Shaping a nanobody against a Triatominae endonuclease-reverse transcriptase

We begin with a 123-residue nanobody that, as modelled, finds no settled way to sit on its target, a putative endonuclease-reverse transcriptase from Panstrongylus lignarius. Every structure and every effect on binding described here comes from computational prediction, with no laboratory measurement behind it.

Here is the target, possibly a single domain of the protein: MKKISTLRIKAKFFSISLINVHAPTEDKDEEVKDEFYGQLEAVYDSIPSNDIKIVLGDFNAKLGQEESYRPFLGRHSLHEISNENGMRMIDFAISKNMSIRSTQFPHKNIHKETWRTPDGLRENQIDHVMIDFRHASDICDVKSCRGADGDSDHNLVRIMYRQRISLNKRKLGTVEKKWNIEKLKLDEKCRENISRK

And here is the starting nanobody: QVQLVETGGGLVQAGGSLRLSCAASGSTSGIYAMGWFRQAPGKEREFVATIYVVPDFTYYADSVKGRFTISRDNGKNMVYLQMHSLKPEDTAIYYCAALVRLGRTRSRLYVYWGQGTQVTVSS

Backbone model:
Amino acid sequence: MKKISTLRIKAKFFSISLINVHAPTEDKDEEVKDEFYGQLEAVYDSIPSNDIKIVLGDFNAKLGQEESYRPFLGRHSLHEISNENGMRMIDFAISKNMSIRSTQFPHKNIHKETWRTPDGLRENQIDHVMIDFRHASDICDVKSCRGADGDSDHNLVRIMYRQRISLNKRKLGTVEKKWNIEKLKLDEKCRENISRK
Amino acid sequence: QVQLVETGGGLVQAGGSLRLSCAASGSTSGIYAMGWFRQAPGKEREFVATIYVVPDFTYYADSVKGRFTISRDNGKNMVYLQMHSLKPEDTAIYYCAALVRLGRTRSRLYVYWGQGTQVTVSS
């Protein structure tokens, strides 16, 4: 199974590169996690600098609410304390100047939970989205949707995206695109075909 | 492996000014950001300000915006908190903190803390 896939969406003014991830689980060896983030960095660095870059998917990472990581980490995570995968994700976000938008919006816990443990006893938030900090306001909301996909142990994550074009003061126009990335957790076959482009 | 020493605390009248300094020593090459937190008696420690090296920017708690300025020297070994228009509610122990990345490609973030310096604002 391919762990990192990309999709580039051409838009009138800016292209958007989506980098979809399926990170190693928390119990994997440090070497496996290091290899994943090395590959992610290589993919990220290969994308044209002018693209709006969004990294999203299953990070297998619990992100907390630790104040020391502001403004990259928000205060609205389901969990209070980041686990090891969470710390790796935060490090990547800071190093690439990315906002972790899944932690930035106040919602009820039922709209933050993205995955149910196999024993059915706990719900976790391990699916996330981050974006270039310069374009952070383009993502207007991130919310999990319970019951939207009965075939998965993951909840659907809805990302409300509106491309904001900031013109210098001599261009008074603004162009807004409202773009929803619903069904981020589409079946694996669909995603793999896109990533092989 | 990073030691932080805060200086500059003291007693000051409301409306006055004070400048805190934090010197980092030890294995400082991995420092990513430095910042200030504070803890008033009977309260939890709260964020005040952070300055990042990469990316190069600052971030402030709402309660201090416009009154406090964080800065660093070019070597990132010294961080300063310039405080103006001080209020009695700014009374706290002020802690310097450093975010340290321990590896180039497989880093983990660690937070190191100083021992704190007392700031007391009298009315």

Residues are numbered sequentially along each chain, not by an antibody scheme. Each design is built on, and compared with, the best so far, which we call the reference.

1. We start with Y52Q in the binder's CDR2, where the unsettled pose leaves the tyrosine without assignable contacts. The modelled interface improves greatly, and this becomes the reference. Q52 hydrogen-bonds to target N97 and the backbone of target I94, suggesting that its slimmer amide anchors the loop where a ring cannot.

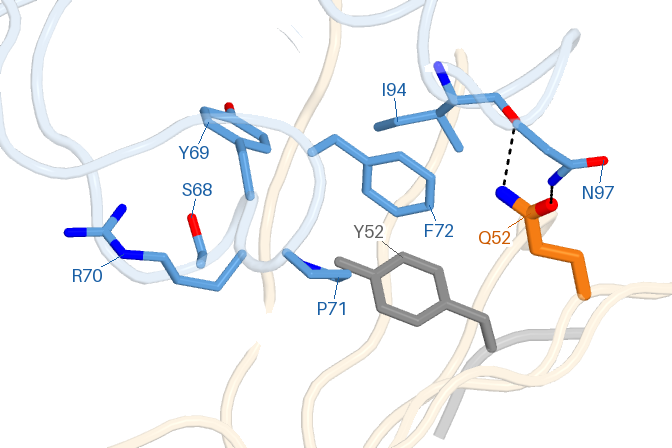
Y52Q, with the old side chain gray, the new one orange, and target residues including P71, F72, I94 and N97 blue. In every panel, a dashed line is a polar contact in that particular model; only those that persist from model to model count as bonds in the text.

2. Next comes Y32N/P55N. In CDR1, Y32 hydrogen-bonds to target D91 and rests on I94, while P55 in CDR2 grazes target S95 and N97. Predicted affinity is lower, so the reference stands. N32 only brushes the tyrosine's partners, and N55 finds no lasting contact. Binder E44 and F57 also lose target R75 and F72, respectively. We cannot tell which mutation is responsible.

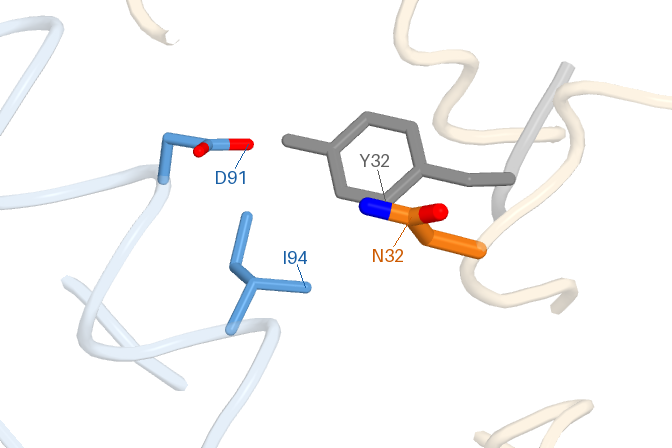
Y32N beside target D91 and I94.

3. Y32R/T105S replaces the same tyrosine, along with a CDR3 threonine that skims target D34. The pair is predicted to strengthen binding, and both are carried forward. R32 contacts target D91 and I94 only lightly, but S105 hydrogen-bonds to target R88, and binder Q52 settles against target F72 and N97. These gains may outweigh losing the same E44 and F57 contacts as before, though neither mutation can take sole credit.

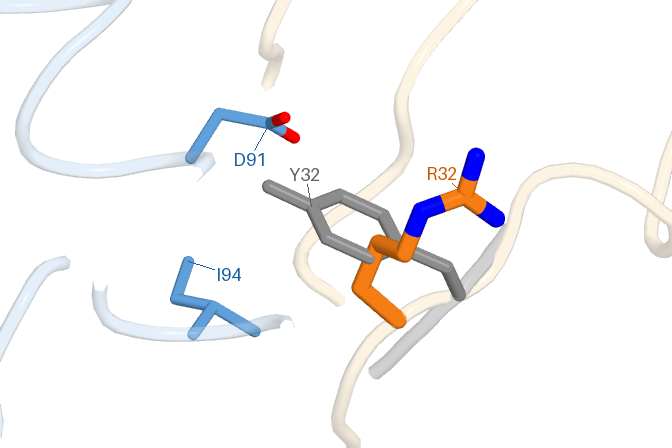
Y32R with target D91 and I94.

4. With R32F, we exchange that lightly engaged arginine for an aromatic ring. Predicted affinity is essentially unchanged, and we keep R32. F32 lies against target I94 and binder F57 regains target F72, while binder T50 and Q52 lose packing. The gains and losses plausibly cancel.

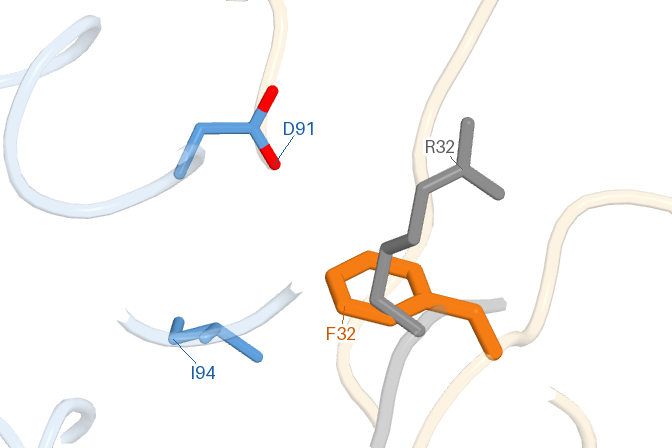
R32F next to target D91 and I94.

5. R101E reverses the charge of a CDR3 arginine that forms a salt bridge with target D91. The modelled interface deteriorates sharply. E101 puts a negative charge beside that aspartate, and the likely repulsion seems to disturb the loop: binder S105 and R106 both lose target R88, and R106 also leaves Y37.

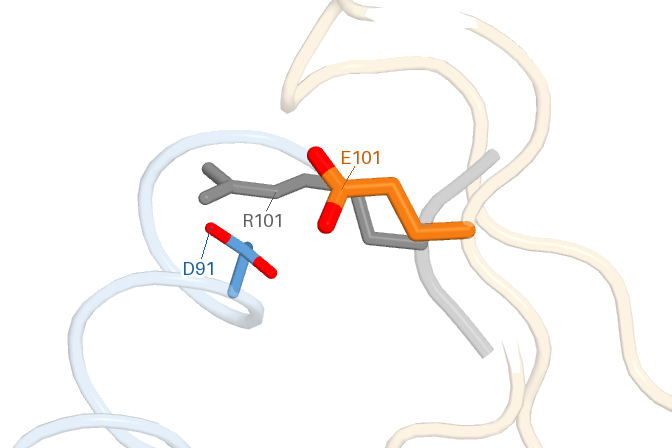
R101E near target D91.

6. Now consider R106K in CDR3. The arginine lies against target Y37, R88 and D91, with salt bridges to E41 and D91. Predicted affinity is much lower. The lysine holds no stable contact, and binder S105 loses its hydrogen bond, although some packing appears elsewhere. In this version of the loop, charge alone apparently cannot replace arginine's reach and broad, flat tip.

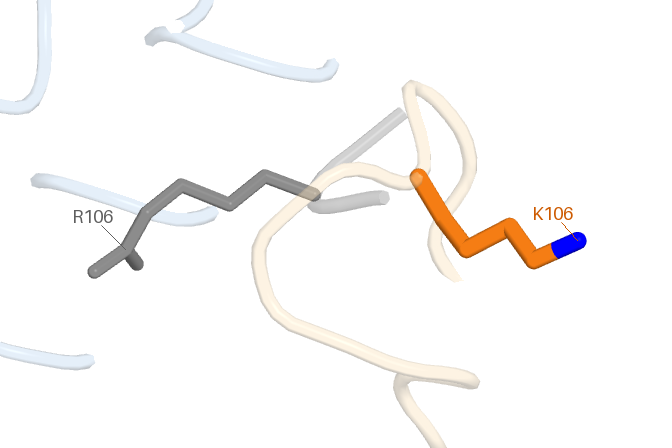
R106K, with the old binder laid onto the new pose and no target residue close enough to draw.

7. R101I puts a branched hydrocarbon in place of the arginine paired with target D91. This is predicted to weaken binding greatly. I101 hardly reaches the aspartate, and binder S105 and R106 again let go of target R88. Losing the salt bridge thus appears costly even without repulsion.

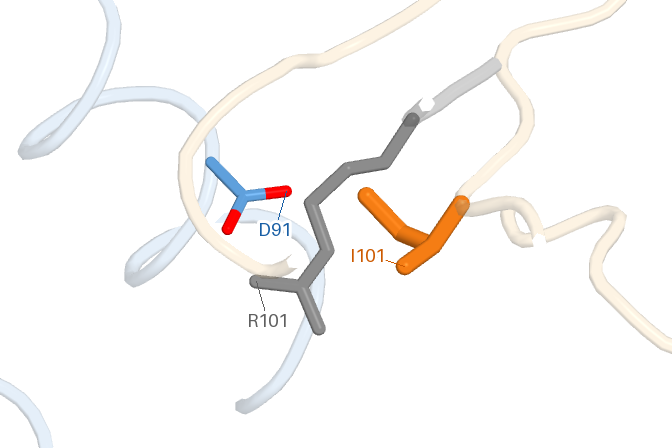
R101I alongside target D91.

8. Back in CDR2, F57Y adds a hydroxyl to a ring resting on target N97 and F133. The modelled interface deteriorates markedly. Y57 keeps N97 but loses F133, and binder R106 leaves target Y37. New contacts from binder F37, Y59 and L109 do not compensate. Perhaps the longer, more polar ring fits poorly beside the target's phenylalanine.

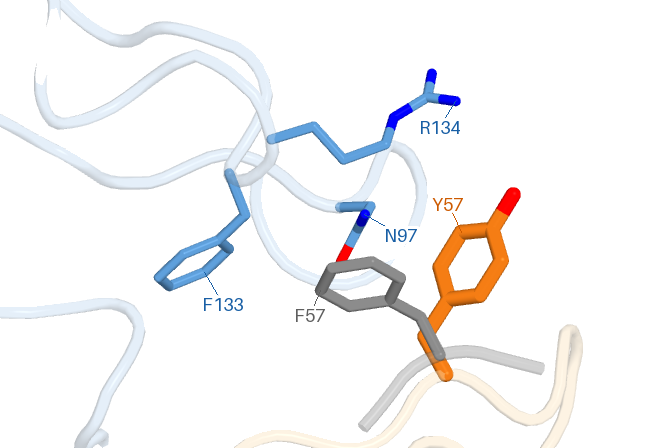
F57Y among target N97, F133 and R134.

9. L109S changes a CDR3 leucine nestled among target Y69, M87, I90 and D91. Predicted affinity is far lower, and the nanobody no longer has a dependable placement. A small polar serine probably leaves this largely hydrophobic patch unfilled.

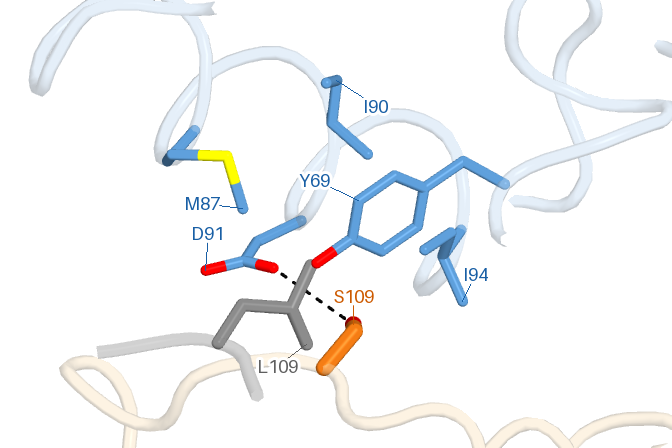
L109S with target Y69, M87, I90, D91 and I94.

10. R101K offers target D91 a lysine as its salt-bridge partner. The swap is predicted to weaken binding substantially. The bridge survives, yet binder R106 loses its own bridge to target E41 and its packing against Y37 and D91. Every replacement tried at 101 disturbs R106, so arginine's shape may help organize the loop.

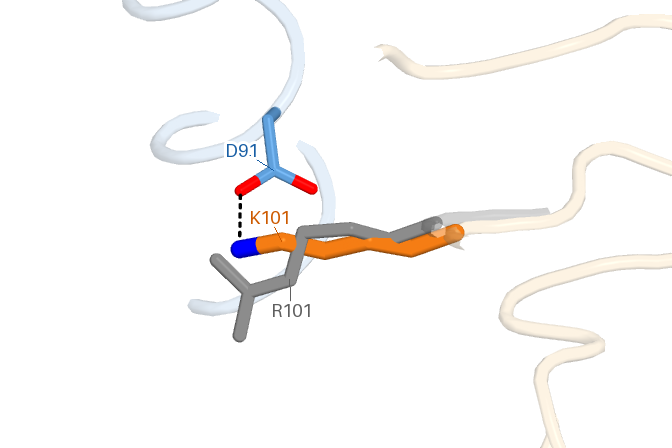
R101K beside target D91.

11. F57M/L99R/V111T spans CDR2 and CDR3. On the target, N97 and F133 meet the phenylalanine, Y69 and I94 the leucine, and S68 the valine. The modelled interface deteriorates severely, leaving no reliable pose. Placing a charge at the hydrophobic L99 contact is a plausible cause, but this design does not isolate it.

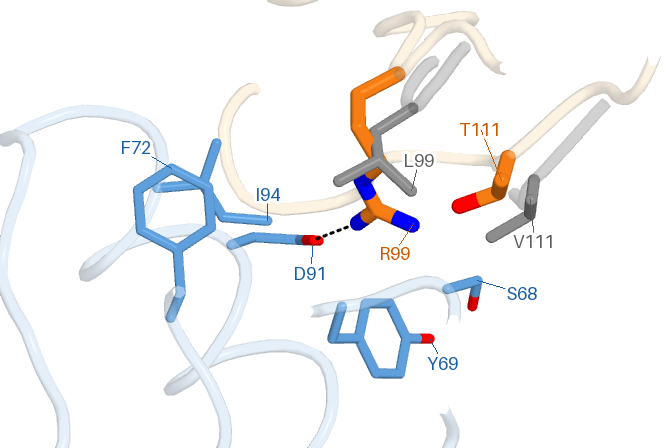
L99R and V111T with target S68, Y69, F72, D91 and I94.

12. L109W enlarges the leucine that sits among target Y69, M87, I90 and D91. Here predicted affinity is much lower. W109 hydrogen-bonds to D91 and leans on it and I94, abandoning the leucine's other partners, while binder R106 loses its bridge to D91. Taken with the serine result, this suggests a site that needs a hydrophobic side chain of moderate size.

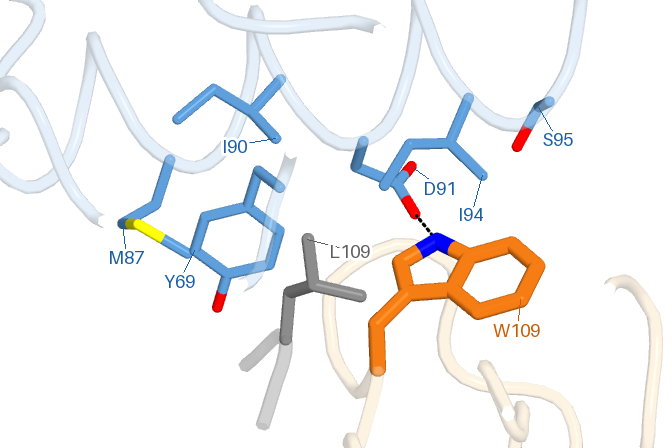
L109W amid target Y69, M87, I90, D91, I94 and S95.

13. F57W brings a larger ring to the contact with target N97 and F133. It is predicted to weaken binding, so design 3 remains the reference. Like tyrosine, tryptophan keeps N97 and loses F133, although binder R106 gains target F92. Phenylalanine seems the best fit of these rings.

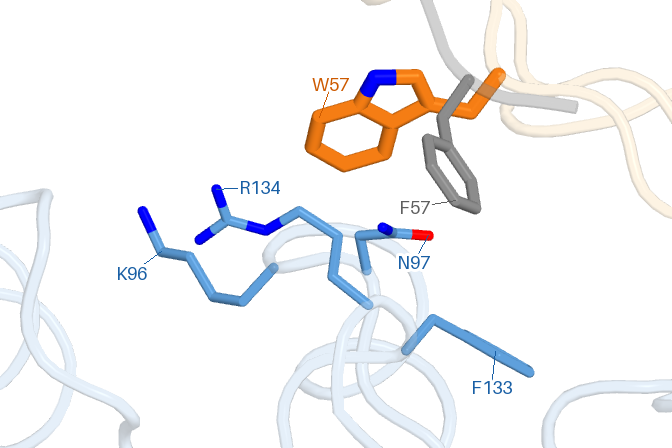
F57W near target K96, N97, F133 and R134.

14. V111T, now alone, alters the valine lying against target S68. The modelled interface improves, giving us a new reference. T111 preserves the packing and adds a hydrogen bond to S68, while binder F37 and L99 gain target E67 and S68, respectively. Threonine likely suits the site by offering a hydroxyl on a valine-like shape. This points suspicion in design 11 toward the other mutations.

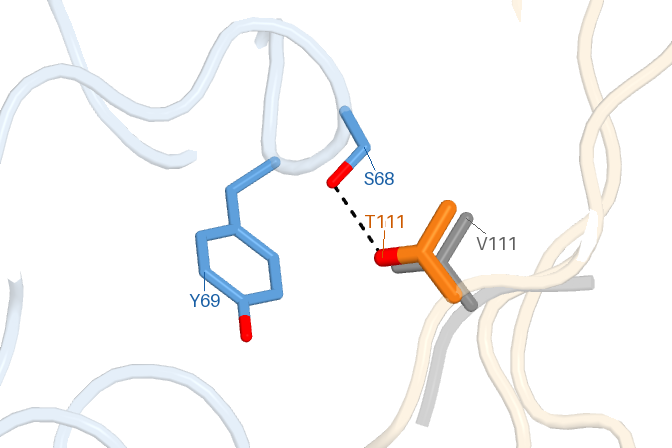
V111T beside target S68 and Y69.

15. In P55S/R106K/S107G, the proline has no lasting contact, the arginine engages target Y37, E41, R88 and D91, and S107 rests on target E84 and R88. Predicted affinity is higher, and all three mutations are kept. S55 hydrogen-bonds to target N97, and binder Q52 trades packing on target F72 for a hydrogen bond to the S95 backbone. K106 and G107 merely skim the surface. Since R106K alone is strongly unfavorable in design 6, the CDR2 bonds may compensate, or glycine may let CDR3 adjust.

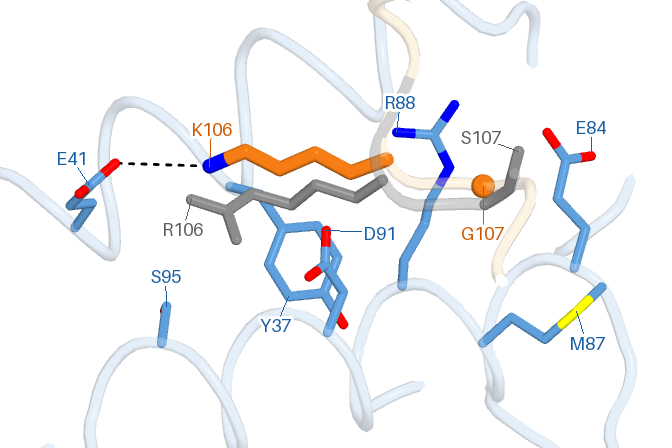
R106K and S107G with target residues including Y37, E41, E84, R88 and D91.

16. S105D/T111L replaces the hydroxyl-bearing residues that hydrogen-bond to target R88 and S68, respectively. The pair is predicted to weaken binding drastically, and no clear pose remains. Leucine may crowd S68, or aspartate may be repelled by nearby target E30 and D34, but we have no contacts to decide the matter.

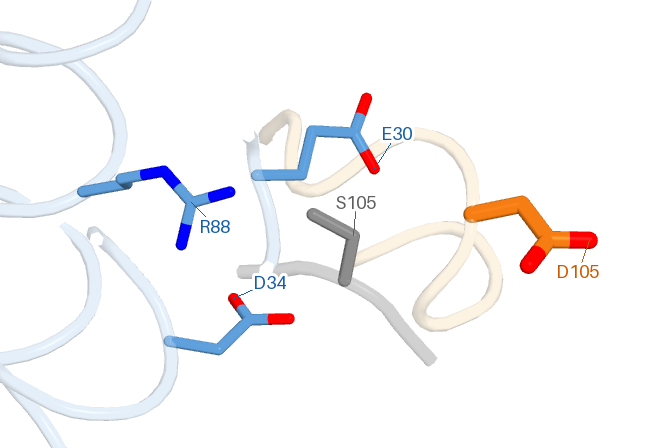
S105D, laid onto the earlier design's pose, with target E30, D34 and R88.

The best overall is design 15, carrying Y32R/Y52Q/P55S/T105S/R106K/S107G/V111T. Its modelled interface is well defined and far better than at the start.

Its sequence is: QVQLVETGGGLVQAGGSLRLSCAASGSTSGIRAMGWFRQAPGKEREFVATIQVVSDFTYYADSVKGRFTISRDNGKNMVYLQMHSLKPEDTAIYYCAALVRLGRSKGRLYTYWGQGTQVTVSS

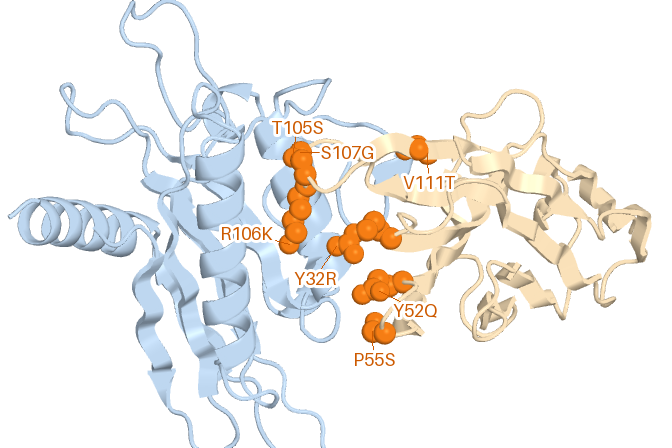
The whole final complex, with the target pale blue, the binder pale orange, and side chains that differ from the start as orange spheres.

So what does this target want from a binder? Around target I94, S95 and N97, the predictions favor compact hydrogen-bonding groups: glutamine at binder position 52 above all, with serine at 55 as part of a favorable combination. Target D91 calls for arginine at 101. In the final model it also pairs with binder R32, though phenylalanine does about as well there when tried. Small hydroxyl side chains suit target S68, through T111, and possibly target R88, through S105.

The predictions also favor closely fitted hydrophobic residues: L109 against target Y69 and I90, and F57 against target N97 and F133. Binder L99 covers target S68, Y69 and I94. Binder F37, R45, F47, T50, Y59 and W113 line the target stretch from E67 to P71, although no mutation tests them.

On the same computed evidence, avoid replacing R101, even with lysine, making 109 much smaller or larger, or enlarging the ring at 57. Be wary of charge at 99 or 105 and of bulk at 111, each seen only in combination. Judge lysine at 106 in context, since it is unfavorable alone yet present in the best design.